# Antibody Fv replacements against an IS200-family transposase

The target is an IS200-family transposase protein from Gammaproteobacteria.

Target sequence: MSLKIEGSLPSFENSFHFHAIAKYRSKVFSPEIAERTEALLFEKSKELGWTIVEFAADEDHIHFLIKSDSEPSQIAHRLFGYSSFALRKEFPELKELNKNQFWASEQCNCISNKSHYDNTVAYIKRHQKV

Starting Fv, with heavy chain (HC) and light chain (LC) each numbered sequentially: VH: EVQLVQSGAEVKKPGESLRISCKGSGYDFTNYFISWVRQMPGKGLEWMGRIYPGDSYINYSPSFQGHVTLSADKSISTAYLQWSSLKASDTAIYYCARGGTFMALGFASWGQGTLVTVSS VL: DIQMTQSPSSLSASVGDRVTITCRASQSVISLLNWYQQKPGKAPKLLIYAADSLESGVPSRFSGRLSGTDFTLTISSLQPEDFATYYCQQSYLPPRTFGQGTKVEIK

Co-folded model of the target and the binder:
Amino acid sequence: MSLKIEGSLPSFENSFHFHAIAKYRSKVFSPEIAERTEALLFEKSKELGWTIVEFAADEDHIHFLIKSDSEPSQIAHRLFGYSSFALRKEFPELKELNKNQFWASEQCNCISNKSHYDNTVAYIKRHQKV
Amino acid sequence: EVQLVQSGAEVKKPGESLRISCKGSGYDFTNYFISWVRQMPGKGLEWMGRIYPGDSYINYSPSFQGHVTLSADKSISTAYLQWSSLKASDTAIYYCARGGTFMALGFASWGQGTLVTVSS
Amino acid sequence: DIQMTQSPSSLSASVGDRVTITCRASQSVISLLNWYQQKPGKAPKLLIYAADSLESGVPSRFSGRLSGTDFTLTISSLQPEDFATYYCQQSYLPPRTFGQGTKVEIK
């Protein structure tokens, strides 16, 4: 799993800012696919006892802030592995475009303090759309 | 705070056209689906369809496909529900609604409703 | 389309009663099932989202549960302001279908 992790553990309130880019920088996030991605990440996180605080999708990437007591690599493995499989199964056009994997790049910033947390929330909210 | 304000009640005759509106404020109008929900007199709630104002992506319920048109004018943060030819069976209250923090979950914000009466 | 079957269609209850309303989905919606309360002349109000998560400002006497495709809304001790019509709605796939509603009336 090629996850780029920045910042130190333990993070502020077990909080992590994830950023993931779709393979080939394909403009895959129609409103429908963005909504589905949000639902899949929310549902998997709920199953695992994790809390997604904010989510945003753009044309070719997503951002979210998550609270979890798991290691960032485990969080990424469970969420991006699941969403890649589920999205390609549900949307045949994504399967044709990205046969073997959906996510090309995954990055985690460990939240360092309350100010960083609050700024990340505001950033994701603004990034939900232009 | 998120607010959805709908246009006023309408009294129409069969065959007439109509467009009703839902104006959103307190959030980025282009980033959230607006759904339309019908409630016929004494009946339950029916999801009619939704529009994503940012790019005009639309889903219609099969029951309403071809019977109504959804549109939006993002320059004035307003979504529209439109009929080209009303029928008496279109008599109902029509709500617009938006999701909360996560758009894939429940409708946390609702308009006040627009009563449309279609009678001879 | 995913069918949402609500039961009962109506019920009569007294203040203080425990009330349970059931909603069944025709296929899996995972946990993407929401509950609304509607009083006469008013827009619906979101009570519970994602099967069991309480919306902000909603009293703790409301709760939701899921088991497979069966969902329940429970009011642990019915209050005068809880006499209303309740709707379930799936948000898993468009069309985002509602159940037909359950009217809770004073006995």

All structures here are computed, and every statement about binding is a prediction drawn from them, not a measurement.

## CDR-H3 and the LC contacts

Round 1 makes HC F102A and HC A104S, both in CDR-H3. HC Phe102 rests against target Glu38, Phe42, Ile52 and Phe55, while HC Ala104 touches Glu35 and Ala39 and hydrogen-bonds to Glu38 through its backbone. The variant is far less likely to bind than the start, by the model. It has no reliable docking position, perhaps because alanine leaves a largely hydrophobic patch uncovered.

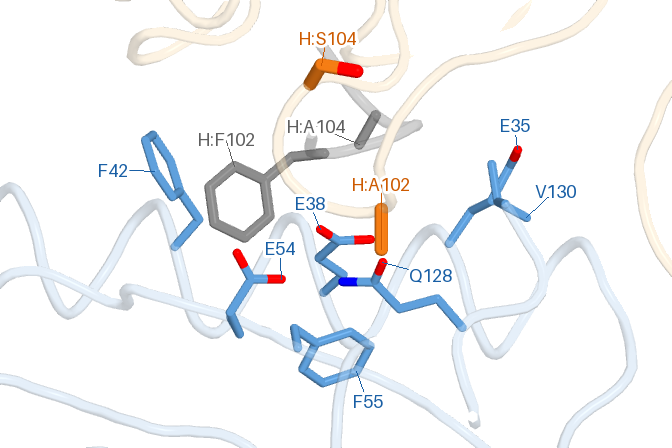
HC F102A and A104S near target Glu35, Glu38, Phe42 and Phe55, with old side chains gray, new ones orange and target residues blue. In every panel, a dashed line is a polar contact in that particular model; the discussion ignores those that don't recur across predictions.

Round 2 combines HC F102S, at the same patch, with LC Y92K in CDR-L3, where tyrosine lies against target Arg36 and forms a backbone hydrogen bond to it. The calculation strongly disfavors the pair and finds no dependable complex. Serine probably suits the patch poorly, and lysine may repel Arg36.

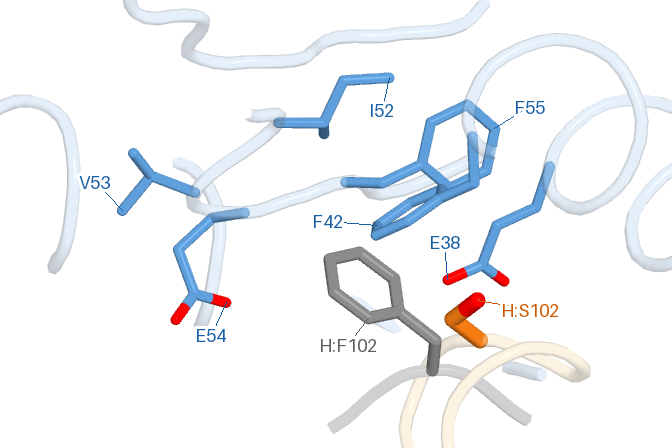
HC F102S with target Glu38, Phe42, Ile52 and Phe55.

Round 3 introduces LC S31Y and LC L32M in CDR-L1. LC Ser31 hydrogen-bonds to target Glu43, and LC Leu32 grazes Ala39 and Glu43. By the model, binding becomes much less likely. The pose is uncertain, though tyrosine could be too bulky for serine's place against the helix. The starting design remains the best so far.

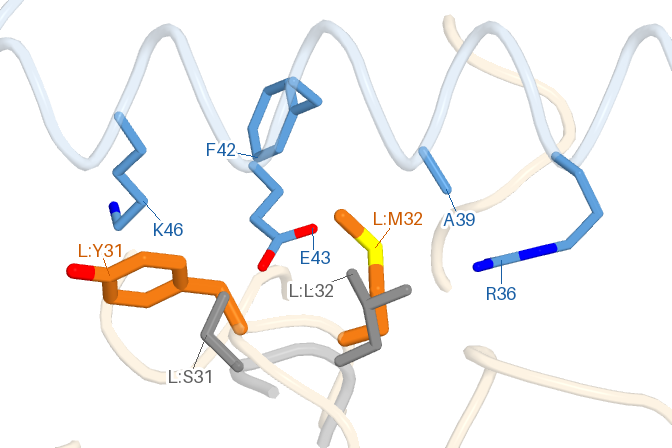
LC S31Y and L32M beside target Ala39, Phe42, Glu43 and Lys46.

## CDR-L2 and the HC loops

Round 4 makes HC D55K in CDR-H2 and LC S53E in CDR-L2. HC Asp55 touches target Pro31, whereas LC Ser53 has no consistent contact. This variant is favored by the calculation and becomes the best design so far. LC Glu53 forms a salt bridge with target Lys46, and HC Lys55 keeps Pro31 while reaching Val130. HC Tyr52 also engages Val130, although LC Ala50 loses its backbone hydrogen bond to Lys46. Better charge matching is a plausible reason, but neither replacement can be credited separately.

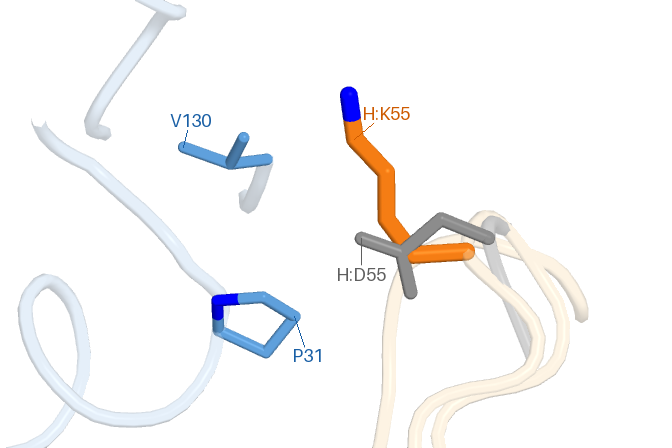
HC D55K with target Pro31 and Val130.

Round 5 pairs HC A104S with LC A50V. HC Ala104 sits against target Glu35, Glu38 and Ala39, and LC Ala50 against Phe42. The result is less likely to bind, by the model, than the round 4 design. HC Ser104 adds a hydrogen bond to Glu38, and LC Val50 extends to Lys46. These gains do not explain the decline; either site may have little spare room.

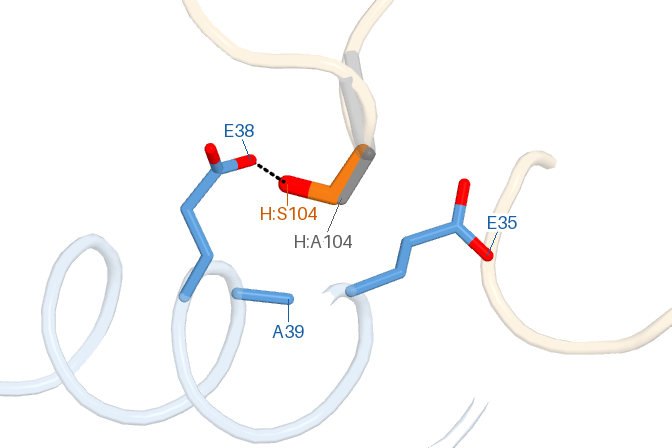
HC A104S with target Glu35, Glu38 and Ala39.

Round 6 tests LC A50W alone, replacing the methyl group that meets target Phe42. The calculation disfavors it. Tryptophan touches Phe42 and Lys46 and restores the backbone hydrogen bond to Lys46, while HC Phe102 gains contact with Glu54 and LC Ser31 a backbone bond to Glu43. The contacts give no clear cause, but the valine and tryptophan variants together suggest a preference for a small residue.

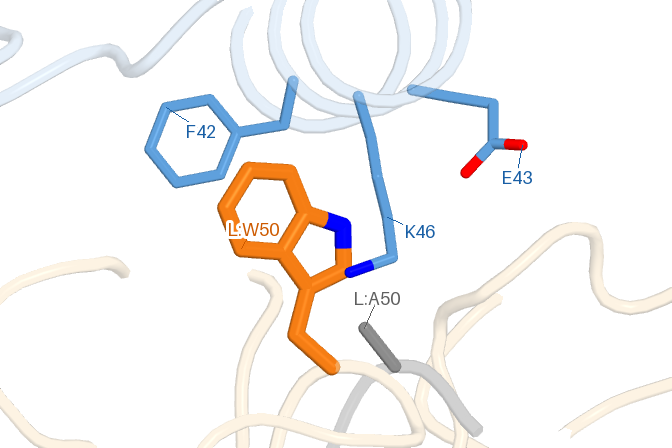
LC A50W with target Phe42, Glu43 and Lys46.

## Around the target's Glu38 and Glu43

Round 7 combines HC F102A with LC S31T, altering the ring on the hydrophobic patch and the serine bonded to target Glu43. Binding is far less likely, by the model, and no trustworthy pose emerges. Threonine retains a hydroxyl, so the missing ring is the likelier cause, consistent with rounds 1 and 2.

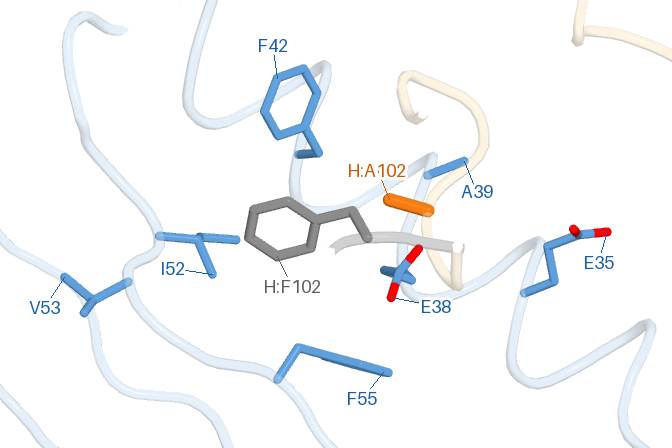
HC F102A laid onto the earlier design's pose, with target Glu38, Phe42, Ile52 and Phe55.

Round 8 makes HC Y57W and HC F102Y. In CDR-H2, Tyr57 lies against target Pro31 and Glu32 and hydrogen-bonds to Glu32; HC Phe102 covers the hydrophobic patch. The pair is disfavored by the calculation. HC Trp57 keeps the packing but loses the hydrogen bond. HC Tyr102 still meets Glu38 and Phe42 and bonds to the backbone of Ile52, but no longer nestles against Ile52 or Phe55. Either loss could be responsible.

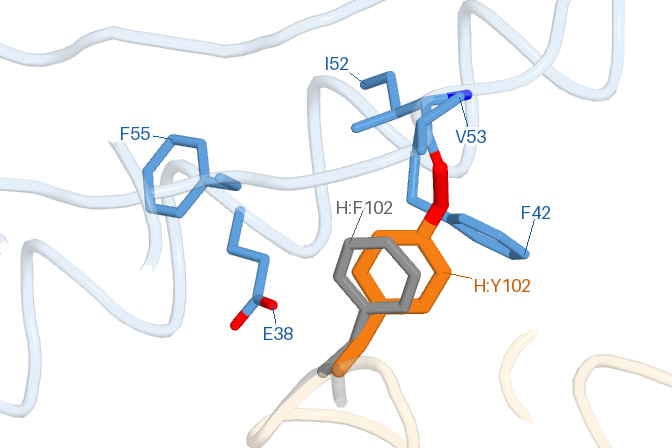
HC F102Y with target Glu38, Phe42, Ile52 and Phe55.

## The LC loops

Round 9 makes LC V29I at a CDR-L1 position with no lasting target contact. The variant is about as likely to bind, by the model, and the round 4 design stays. Isoleucine also makes no steady contact, so the extra carbon presumably matters little.

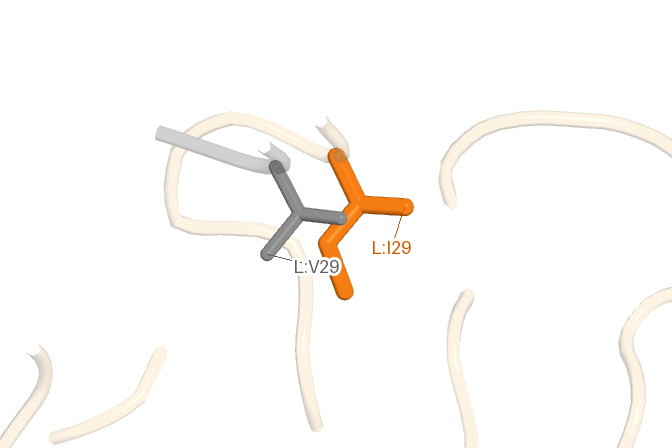
LC V29I, with no target residue close enough to be drawn.

Round 10 introduces LC D52R and LC Y92V. LC Asp52 forms a salt bridge with target Lys46, and LC Tyr92 lies along Arg36. The calculation disfavors this combination. LC Arg52 has no stable partner and LC Val92 only brushes Arg36, although HC Lys55 gains a salt bridge with Glu59. Like charges near Lys46 and reduced packing could both contribute.

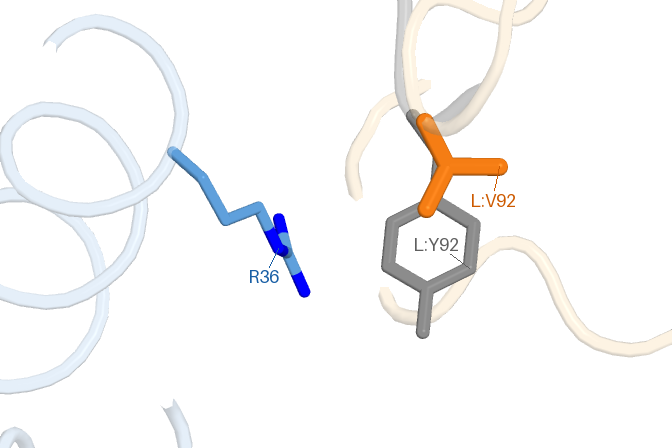
LC Y92V with target Arg36.

## CDR-H1, CDR-H2 and the target's C-terminus

Round 11 pairs HC Y32F with LC D52N. In CDR-H1, Tyr32 hydrogen-bonds to target Gln128 and touches Lys129, while LC Asp52 pairs with Lys46. The calculation is essentially indifferent, and neither replacement is kept. HC Phe32 only skims Gln128, and LC Asn52 holds Lys46 by a hydrogen bond. Neither the hydroxyl nor this charge appears essential, perhaps because LC Glu53 also serves Lys46.

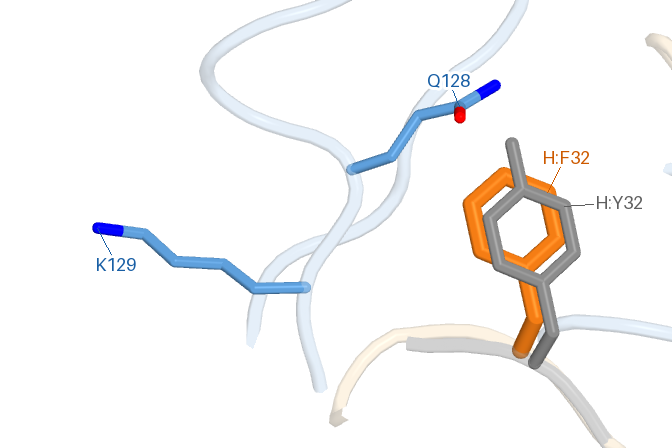
HC Y32F with target Gln128 and Lys129.

Round 12 makes HC Y32G alone, removing the side chain that meets target Gln128 and Lys129. The variant is more likely to bind, by the model, and becomes the best design so far. Glycine has no steady contact, HC Asn31 leaves Lys129, and HC Tyr52 leaves Val130. Meanwhile, HC Thr101 reaches Glu54 and LC Ala50 regains its backbone bond to Lys46. Removing the ring may let the Fv settle better, though the contacts do not establish this.

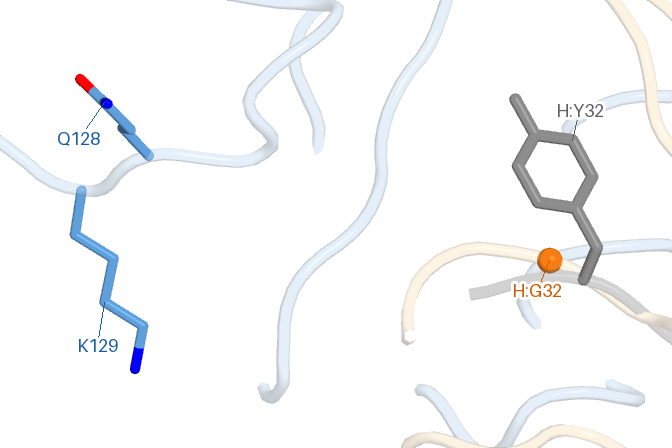
HC Y32G with target Gln128 and Lys129.

Round 13 combines HC Y52H with LC I30Q. HC Tyr52 rests on target Pro31, and LC Ile30 on Glu43. The calculation favors the pair over the round 12 design, so both are carried forward. HC His52 touches Pro31 and Val130, while LC Gln30 lightly meets Arg36, Glu43 and Tyr82. HC Asn31 engages Gln128 and Lys129, and HC Lys55 forms a salt bridge with Glu59. The HC Thr101 contact with Glu54, the HC Ala104 contact with Glu35 and the LC Tyr92 backbone bond to Arg36 disappear. A smaller ring may accommodate the target's tail, and glutamine may suit its charged surroundings, but their effects are not separated.

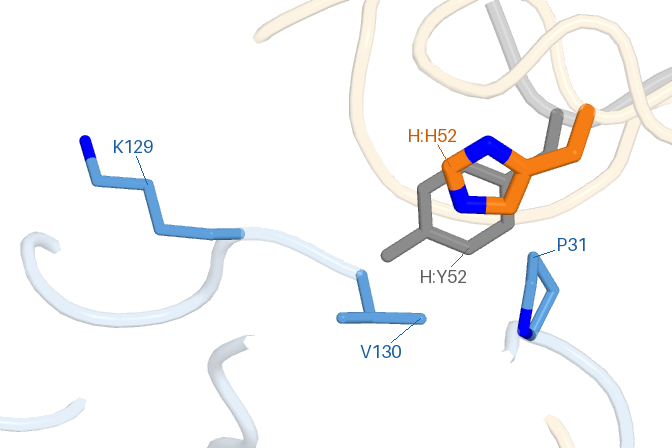
HC Y52H with target Pro31, Lys129 and Val130.

## CDR-H3 and neighboring loops

Round 14 makes HC L105I and LC P94F. HC Leu105 contacts target Phe42, and LC Pro94 in CDR-L3 just reaches Glu32. Compared with the round 13 design, binding is much less likely, by the model. HC Ile105 retains Phe42, LC Phe94 grazes Glu35, and LC Tyr92 stops packing against Arg36. HC Ala104 and LC Ser31 gain contacts with Glu35 and Lys46, respectively. These shifts hardly explain so large a decline; losing proline may reshape CDR-L3.

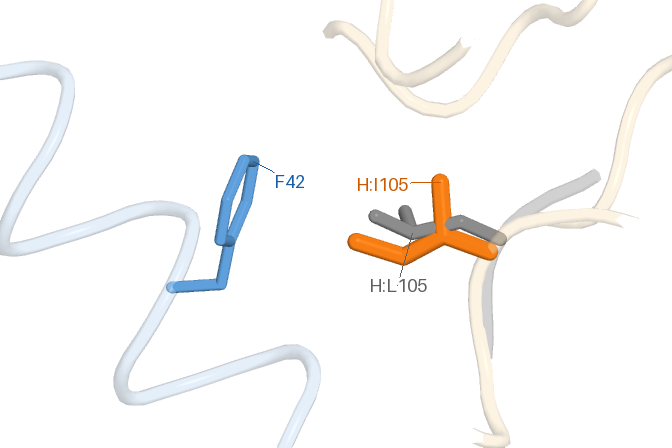
HC L105I with target Phe42.

Round 15 introduces HC F33H and HC A104E. HC Phe33 sits on target Pro31, while HC Ala104 touches Ala39 and bonds to Glu38 through its backbone. The variant is strongly disfavored by the calculation and lacks a credible pose. Glutamate probably crowds the helix and repels Glu35 and Glu38, and histidine may cover Pro31 less well.

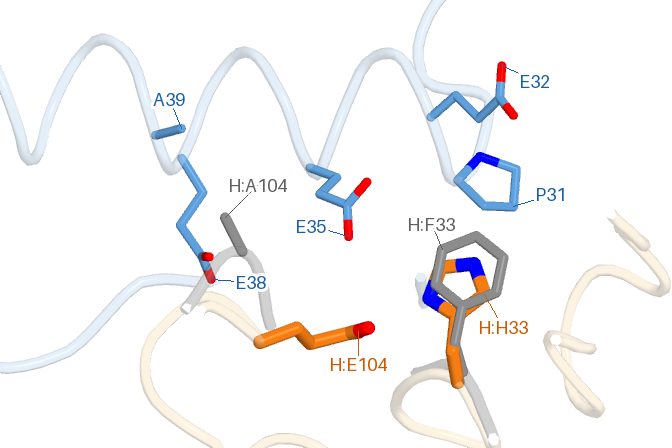
HC A104E and F33H laid onto the earlier design's pose, with target Pro31, Glu35, Glu38 and Ala39.

## The overall design and the target's preferences

The best design comes from round 13 and carries HC Y32G, Y52H and D55K with LC I30Q and S53E. By the model, it is far more likely to bind than the start, and its interface is predicted with confidence.

Final sequence: VH: EVQLVQSGAEVKKPGESLRISCKGSGYDFTNGFISWVRQMPGKGLEWMGRIHPGKSYINYSPSFQGHVTLSADKSISTAYLQWSSLKASDTAIYYCARGGTFMALGFASWGQGTLVTVSS VL: DIQMTQSPSSLSASVGDRVTITCRASQSVQSLLNWYQQKPGKAPKLLIYAADELESGVPSRFSGRLSGTDFTLTISSLQPEDFATYYCQQSYLPPRTFGQGTKVEIK

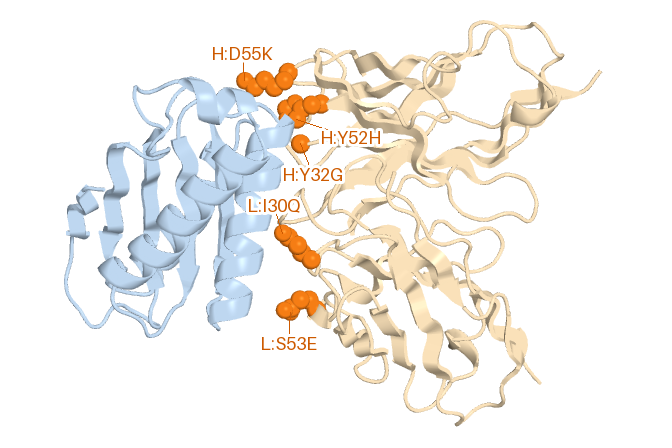
The whole final complex, with the target pale blue, the binder pale orange and side chains that differ from the start as orange spheres.

The predictions favor a hydrophobic CDR-H3, with HC Phe102 against target Glu38, Ile52 and Phe55, and HC Leu105 on Phe42. Small residues suit HC 104, whose backbone joins that of HC Met103 in bonding to Glu38, and LC 50, beside Phe42. HC Phe33, His52 and Tyr57 surround target Pro31 with rings, while glycine is preferred to tyrosine at HC 32.

Around this core, the favored design matches charges: HC Arg50 and LC Arg96 meet target Glu35, HC Lys55 meets Glu59, and LC Asp52 and Glu53 meet Lys46. LC Ser31 offers a hydroxyl to Glu43, and LC Tyr92 lies along Arg36.

The predictions argue against enlarging LC Ala50 and, on evidence from paired replacements, against shrinking HC Phe102, enlarging HC Ala104, replacing LC Pro94 or placing like charges together. Added contacts alone do not make a design more likely to bind in the model.